# Antibody substitutions against urease subunit gamma

The target, urease subunit gamma: MQLTQREQEKLLIFVAAELARKRQQRGLKLNYPEAMAILTAEIMEAARDGRSVAEIMTFGTTILRREDVMDGIAEMITDVQVEATFPDGTKLVTLHDPIQE

The starting antibody Fv: VH: QVQLQQSGPRLVRPSQTLSLTCAISGDSVTDSRSAWSWIRQSPSRGLEWLGRTYFLPKARNDYAVSVKSRITVNPDTSRNQFTLQLNSVTPEDTALYYCARARGELQRPVHGPFDYWGQGTLVTVSS VL: QSALTQPASVSGSPGQSITISCTGTSSDDGLFILLNWYQQHPDKAPKVLLYEVNHRPSGVSSRFSGSKSGNTASLTISGLQAEDQADYHCSSLLKNWQVVFGGGTKLTVL

Modelled complex:
């Protein structure tokens, strides 16, 4: 089975997010790439489920809490931009300051 | 099957502490896929979420802003239960109190609906 | 008071379809991705009917369906039956991780 480059990138994001979730369950605070992987994967799944861009932008603030990440990571992640596939096409989703509490 | 069994007094005097217990069977209070809440219901306020406890992987607590200064929700892992303590009660705290489980998909306990509820405990606060 | 507003009561006759609304404020636009509906019969605890706007748990009749438009979610009950007479509550997780409930809607089956 051959995957396009875009399909390969989505698979890698899924694997990275799953690894990050396993580390979180072990009690580790997430680093920057782990937090980004989780946020990106959640946006992609919500888009695939048919949620609107506006819904995802607000939902995105309930994905990770400040206590989930290492010190400083919440402030480093100011914008998360994802080109996501919706039932009616591909759209850009931007989360602004997604780790607030 | 999951069951939530509540216990605690039905009459509490003003300024005292309201204490309720919710015993869990068919699940574990420490399961990271579940969150454990107290919710109360009164004719004037309807359903009102009070607070929760859950593990991810250590215990975490969230409390409703309206009661944050007076509330504590504690898990008891040895008895597989969780408790509500609401300090300095007034007659406005008279309500039917429920414990409830939330369980979300993808290891998101607080995102899920309240799928199992206790039987309810009517607590009256009066002199 | 509640961030979620429901009508106090609705009524319908057996066999009809009825809709119960749950409206958030504009400042709470994101509430509706995690919006749930509960049915509560007298003297009983609430029971989940729908979660995440329109998902039915196992054992819930397909007569119950959900939708949303803007900051209003709707619960629709088709083929109204006498046992549908109950209170209906919407609920959501807010972005500050609080949970809110709507004021509740009493459904009367005539």
């Amino acid at each position: 089975m051959q995957l396009t480059q875009r399909e390969q990138e989505k698979l890698l994001i899924f694997v990275a997010a799953e690894l990050a979730r396993k580390r979180q369950q072990r009690g580790l605070k997430l680093n920057y790439p782990e937090a980004m992987a989780i946020l990106t994967a959640e946006i992609m799944e919500a888009a695939r489920d048919g949620r609107s861009v506006a819904e995802i932008m607000t939902f995105g603030t309930t994905i990770l809490r400040r206590e989930d990440v290492m010190d400083g990571i919440a402030e480093m992640i100011t914008d998360v931009q994802v080109e996501a596939t919706f039932p009616d096409g591909t759209k850009l989703v931007t989360l602004h300051d997604p780790i607030q509490e | 099957q999951v069951q939530l069994q509540q216990s605690g007094p039905r009459l509490v005097r003003p300024s005292q502490t309201l204490s309720l217990t919710c015993a869990i069977s068919g699940d574990s209070v420490t399961d990271s896929r579940s969150a454990w809440s107290w919710i109360r219901q009164s004719p004037s306020r309807g359903l009102e979420w009070l607070g929760r406890t859950y593990f991810l992987p250590k215990a975490r607590n969230d409390y409703a802003v309206s009661v944050k200064s007076r509330i504590t929700v504690n898990p008891d892992t040895s008895r597989n239960q969780f408790t509500l303590q609401l300090n300095s009660v007034t007659p406005e705290d008279t309500a039917l109190y429920y414990c409830a489980r939330a369980r979300g998909e993808l290891q998101r306990p607080v995102h899920g609906p309240f799928d199992y509820w206790g039987q309810g405990t009517l607590v009256t606060v009066s002199s | 008071q509640s961030a979620l507003t429901q009508p106090a009561s609705v009524s319908g006759s057996p066999g009809q379809s009825i809709t119960i609304s749950c409206t958030g404020t504009s400042s709470d636009d994101g509430l509706f991705i995690l919006l749930n509906w509960y049915q509560q019969h007298p003297d009983k605890a609430p029971k989940v009917l729908l979660y995440e706007v329109n998902h039915r748990p196992s054992g819930v009749s397909s007569r119950f369906s959900g939708s949303k438009s803007g900051n209003t979610a709707s619960l629709t009950i088709s083929g109204l039956q006498a046992e549908d007479q109950a209170d209906y509550h919407c609920s959501s997780l807010l972005k500050n991780w609080q949970v809110v409930f709507g004021g509740g809607t009493k459904l009367t089956v005539l």

The site is largely helical. It includes target Gln25, Glu42 and Arg51, a patch around Phe59 and Thr62, and the charged Arg65, Glu67 and Asp68.

Antibody residues are marked HC (heavy chain) or LC (light chain) and numbered sequentially along each chain; unmarked residues belong to the target. All structures and outcomes are computed, and none is confirmed by experiment. Each mutant is compared with the reference, the best design so far.

## LC Ser55

Problem: Does serine in place of LC His55 favour or disfavour binding?

Solution: It is predicted to do neither, so the reference stays. The histidine only grazes Arg51 and serine makes no lasting contact, so there seems little to lose.

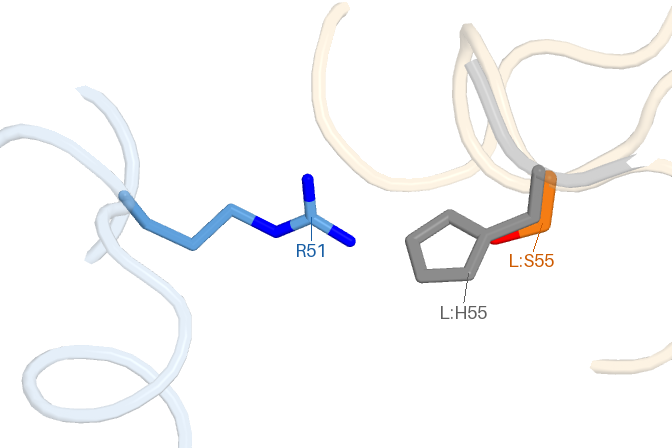
Serine (orange) in place of LC His55 (gray), with target Arg51 (blue). The close-ups each come from a single predicted structure, whose polar contacts are dashed; the description keeps to bonds found in a majority of the models.

## HC Leu111

Problem: Does leucine in place of HC His111 strengthen, weaken or preserve binding?

Solution: It weakens it greatly, by this estimate, and is dropped. In CDR-H3, the histidine hydrogen-bonds to both the side chain and backbone of Thr62. Leucine's side chain can do neither, which may explain why the mutant cannot be placed reliably on the target.

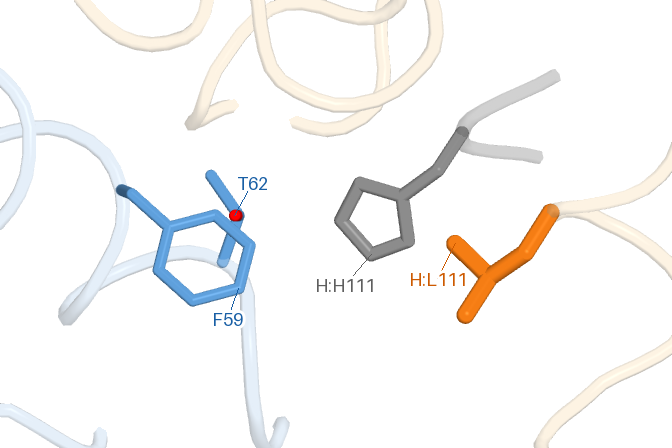
Leucine in place of HC His111, with target Phe59 and Thr62.

## HC Gly57

Problem: Should glycine in place of HC Pro57 count as a gain-of-binding substitution?

Solution: Yes, it gains predicted binding and becomes the reference. Proline rests against Gln25 and Gly27, whereas glycine forms a backbone-to-backbone hydrogen bond with Gln25. Its flexibility and free amide may let CDR-H2 settle closer, as HC Leu56 now reaches Gln24.

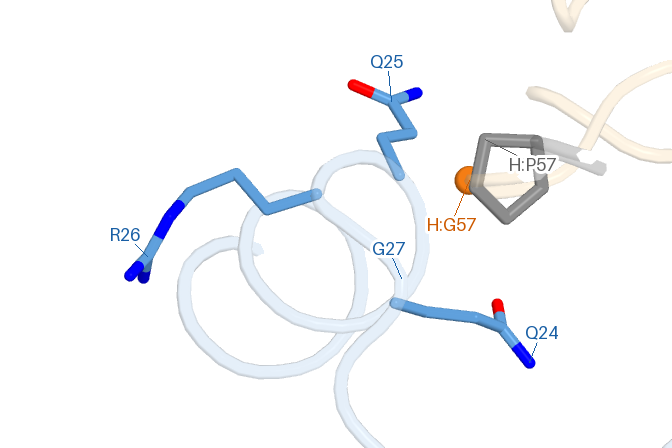
Glycine in place of HC Pro57, with target Gln24 through Gly27.

## HC Tyr56 and Phe111

Problem: Do tyrosine in place of HC Leu56 and phenylalanine in place of HC His111 reduce binding?

Solution: Yes, sharply in the prediction, and neither is kept. The leucine lies against Gln24 and Gln25 and the histidine bonds to Thr62, but the mutant has no dependable binding geometry. Losing those bonds again is a plausible cause, though tyrosine may contribute.

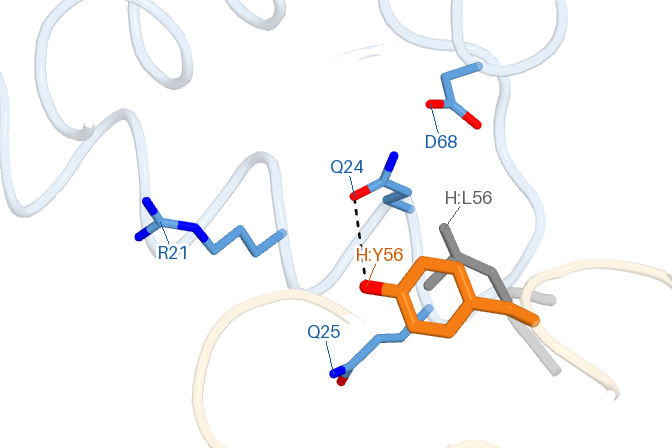
Tyrosine in place of HC Leu56, with target Arg21, Gln24, Gln25 and Asp68.

## LC Val30 and Val31

Problem: With valines in place of LC Gly30 and LC Leu31, is binding weaker or stronger?

Solution: Stronger, the prediction says, and this becomes the reference. LC Val30 stays peripheral, like the glycine. Where leucine only brushes Thr58 and Thr62, LC Val31 packs against Thr58 and Phe59. Its compact branch may fit better, but neither substitution is tested alone.

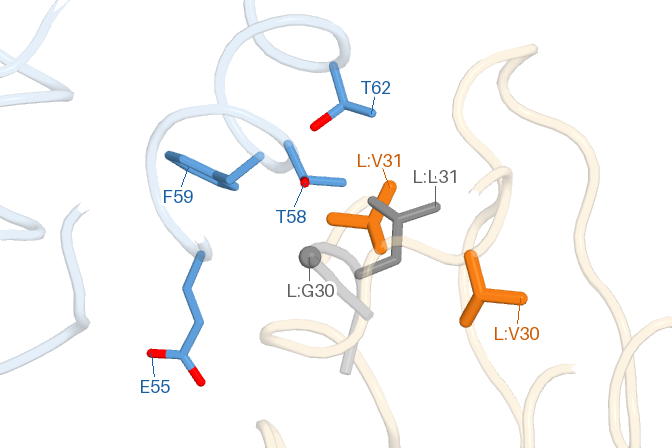
Valines in place of LC Gly30 and LC Leu31, with target Glu55, Thr58, Phe59 and Thr62.

## LC Glu54 and Ile97

Problem: What are glutamate in place of LC Asn54 and isoleucine in place of LC Trp97 likely to do?

Solution: They diminish modelled binding and are dropped. Neither residue at LC 54 holds a contact. In CDR-L3, tryptophan covers Thr62, Ile63, Arg65 and Glu101, while isoleucine reaches only Thr62 and Arg65, so reduced coverage may be the cost.

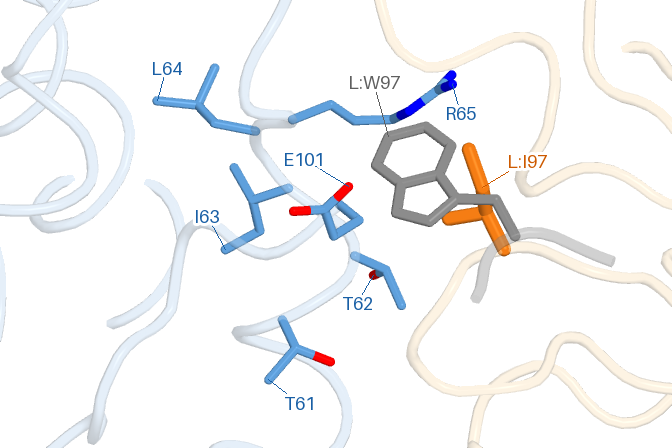
Isoleucine in place of LC Trp97, with target Thr61 through Arg65 and Glu101.

## HC Gly108 and LC Met97

Problem: Do glycine in place of HC Arg108 and methionine in place of LC Trp97 favour binding?

Solution: They strongly disfavour predicted binding, so the reference stands. Glycine gives up arginine's salt bridge to Glu42, and methionine misses tryptophan's contacts with Ile63 and Glu101. Either loss could matter, as could a looser CDR-H3.

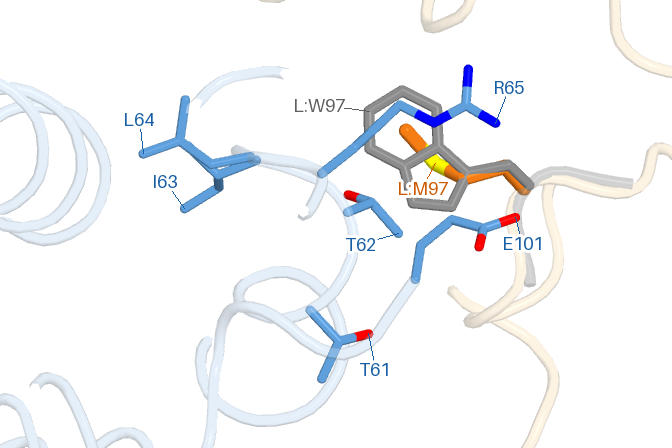
Methionine in place of LC Trp97, with target Thr61 through Arg65 and Glu101.

## HC Tyr107 and LC Lys55

Problem: Do tyrosine in place of HC Gln107 and lysine in place of LC His55 strengthen, weaken or preserve binding?

Solution: They strengthen it, by this estimate, and both carry forward. Tyrosine trades glutamine's hydrogen bond to Gln25 for packing against Arg21 and Gln25. Lysine puts a positive charge near Arg51, which histidine only skims. The ring seems the likelier benefit, although the pair leaves that open.

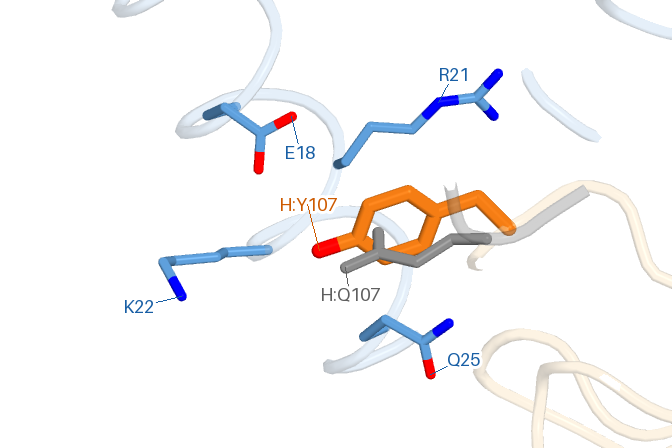
Tyrosine in place of HC Gln107, with target Glu18, Arg21, Lys22 and Gln25.

## LC Arg97

Problem: Is arginine in place of LC Trp97 a gain-of-binding substitution?

Solution: No, predicted binding falls steeply, and tryptophan stays. Arginine bonds to the Glu101 backbone but loses the hydrogen bond to Thr61 and the packing against Thr62 and Ile63. Nearby Arg65 probably repels it too.

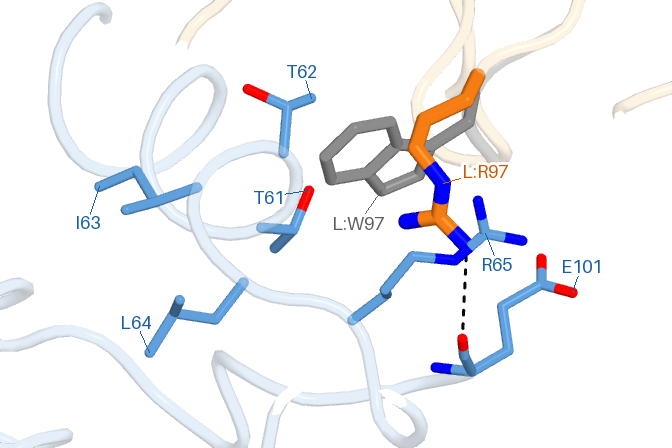
Arginine in place of LC Trp97, with target Thr61 through Arg65 and Glu101.

## LC Phe97

Problem: Does phenylalanine in place of LC Trp97 reduce binding?

Solution: No, computed binding holds, and the reference is unchanged. Phenylalanine still covers Thr62, Arg65 and Glu101, though it loses the Ile63 contact and the bond to the Thr61 backbone. An aromatic face appears sufficient here.

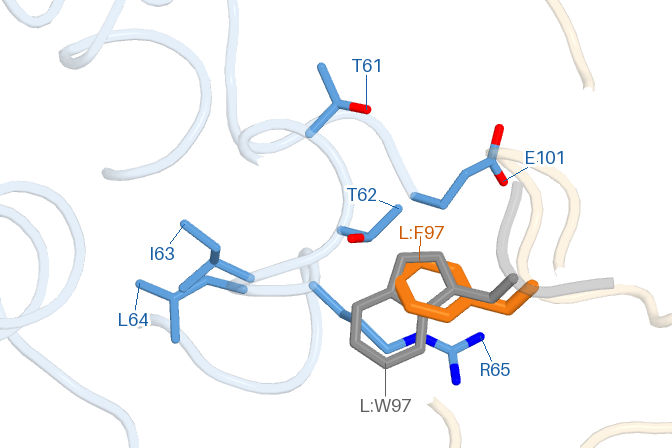
Phenylalanine in place of LC Trp97, with target Thr61 through Arg65 and Glu101.

## HC Ser57 and LC Arg33

Problem: With serine in place of HC Gly57 and arginine in place of LC Ile33, is binding weaker or stronger?

Solution: Much weaker, as modelled, so both are dropped. Serine rests on Gln25, which glycine by now only brushes. Arginine keeps isoleucine's contacts with Arg51 and Phe59 but loses Glu55. Repulsion from Arg51 is a reasonable suspect, though serine's effect is not separated.

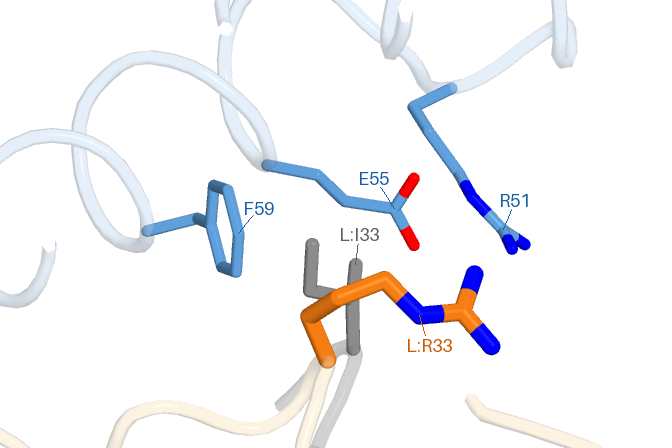
Arginine in place of LC Ile33, with target Arg51, Glu55 and Phe59.

## HC Arg57 and Gln108

Problem: What are arginine in place of HC Gly57 and glutamine in place of HC Arg108 likely to do?

Solution: They are expected to enhance binding, and both join the reference. HC Arg57 replaces glancing contacts with packing along Gly27, Leu28 and Lys29, despite that lysine's like charge. HC Gln108 exchanges the Glu42 salt bridge for a hydrogen bond to the Ile63 backbone. Together, the gains apparently outweigh the losses, which include LC Glu52's salt bridge to Arg51.

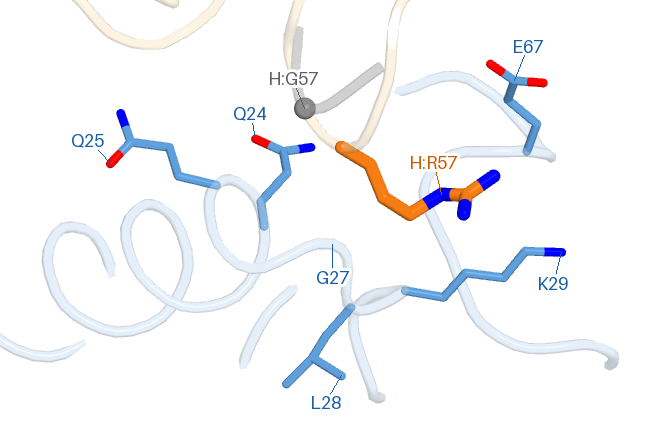
Arginine in place of HC Gly57, with target Gln25, Gly27, Leu28 and Lys29.

## HC Lys60 and LC Arg97

Problem: Do lysine in place of HC Arg60 and arginine in place of LC Trp97 favour binding?

Solution: They heavily disfavour it in the prediction and are set aside. Lysine retains the salt bridges to Glu67 and Asp68 but loses packing. LC Arg97 gains backbone hydrogen bonds, yet again replaces an aromatic ring with positive charge beside Arg65, probably the larger problem.

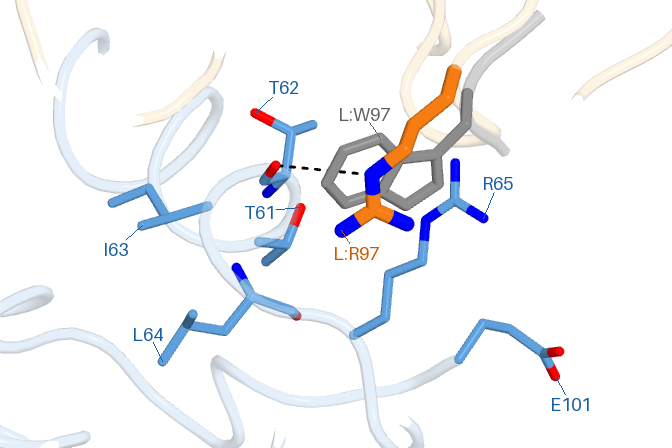
Arginine in place of LC Trp97, with target Thr61 through Arg65 and Glu101.

## HC Gln107

Problem: Does glutamine in place of HC Tyr107 strengthen, weaken or preserve binding?

Solution: It weakens it greatly, by this estimate, so tyrosine stays. In this reference, tyrosine nestles among Ala17, Glu18, Arg21, Ile38 and Glu42 and hydrogen-bonds to Glu18. Glutamine makes only faint contacts, presumably lacking the bulk to fill that space.

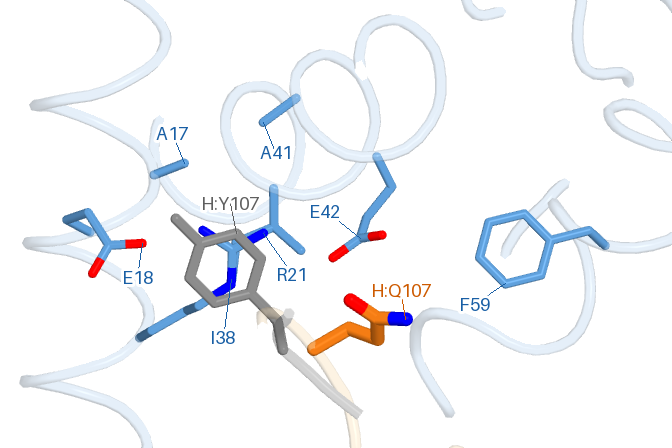
Glutamine in place of HC Tyr107, with target Ala17, Glu18, Arg21, Ile38 and Glu42.

## HC Pro57 and LC Phe97

Problem: Do proline in place of HC Arg57 and phenylalanine in place of LC Trp97 make a gain-of-binding mutant?

Solution: No, the predicted loss is large, and neither is kept. Proline meets Gln25 and Gly27 but misses Leu28 and Lys29, while phenylalanine loses Ile63 and Leu64. Phenylalanine's earlier neutrality points toward proline, although the reference has since changed.

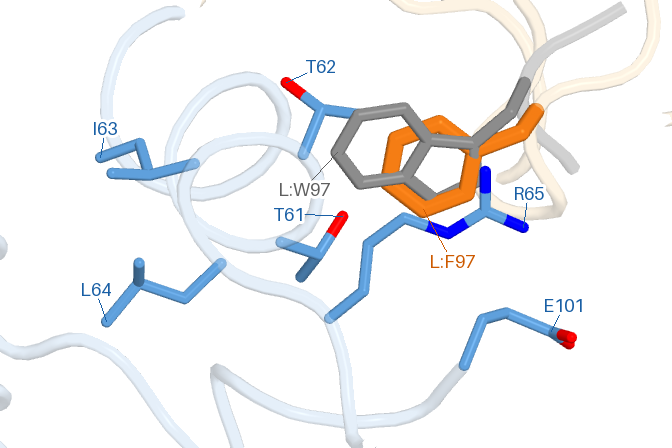
Phenylalanine in place of LC Trp97, with target Thr61 through Arg65 and Glu101.

## The resulting design

The best design overall: VH: QVQLQQSGPRLVRPSQTLSLTCAISGDSVTDSRSAWSWIRQSPSRGLEWLGRTYFLRKARNDYAVSVKSRITVNPDTSRNQFTLQLNSVTPEDTALYYCARARGELYQPVHGPFDYWGQGTLVTVSS VL: QSALTQPASVSGSPGQSITISCTGTSSDDVVFILLNWYQQHPDKAPKVLLYEVNKRPSGVSSRFSGSKSGNTASLTISGLQAEDQADYHCSSLLKNWQVVFGGGTKLTVL

It carries HC Arg57, Tyr107 and Gln108 with LC Val30, Val31 and Lys55, and its predicted binding is far better than the start's.

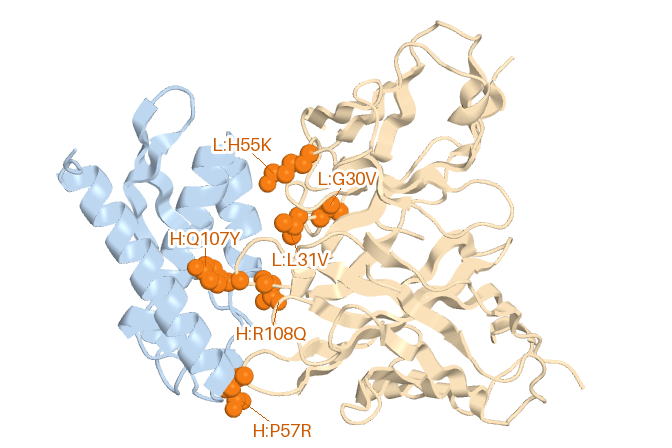
The final complex, with the target pale blue, the antibody pale orange and the substituted side chains as orange spheres.

## What this target wants

The predictions favour tyrosine at HC 107, between the target's helices, and a hydrogen-bonding histidine at HC 111, facing Thr62. LC 97 does best with an aromatic ring over Thr62 and Arg65, tryptophan being the safest choice. At HC 57, glycine outperforms proline, and the best design has arginine there, introduced alongside HC Gln108.

Around these, the modelled interface sets hydrophobic LC Val31, Ile33 and Leu34 against Phe59, and positive HC Arg60 against Glu67 and Asp68.

The predictions argue against nonpolar replacements at HC 111, glutamine at HC 107 and arginine at LC 97. Paired substitutions also cast doubt on aliphatic side chains at LC 97 and arginine at LC 33. Like charges are tolerated in places, but look costly where they displace hydrophobic packing.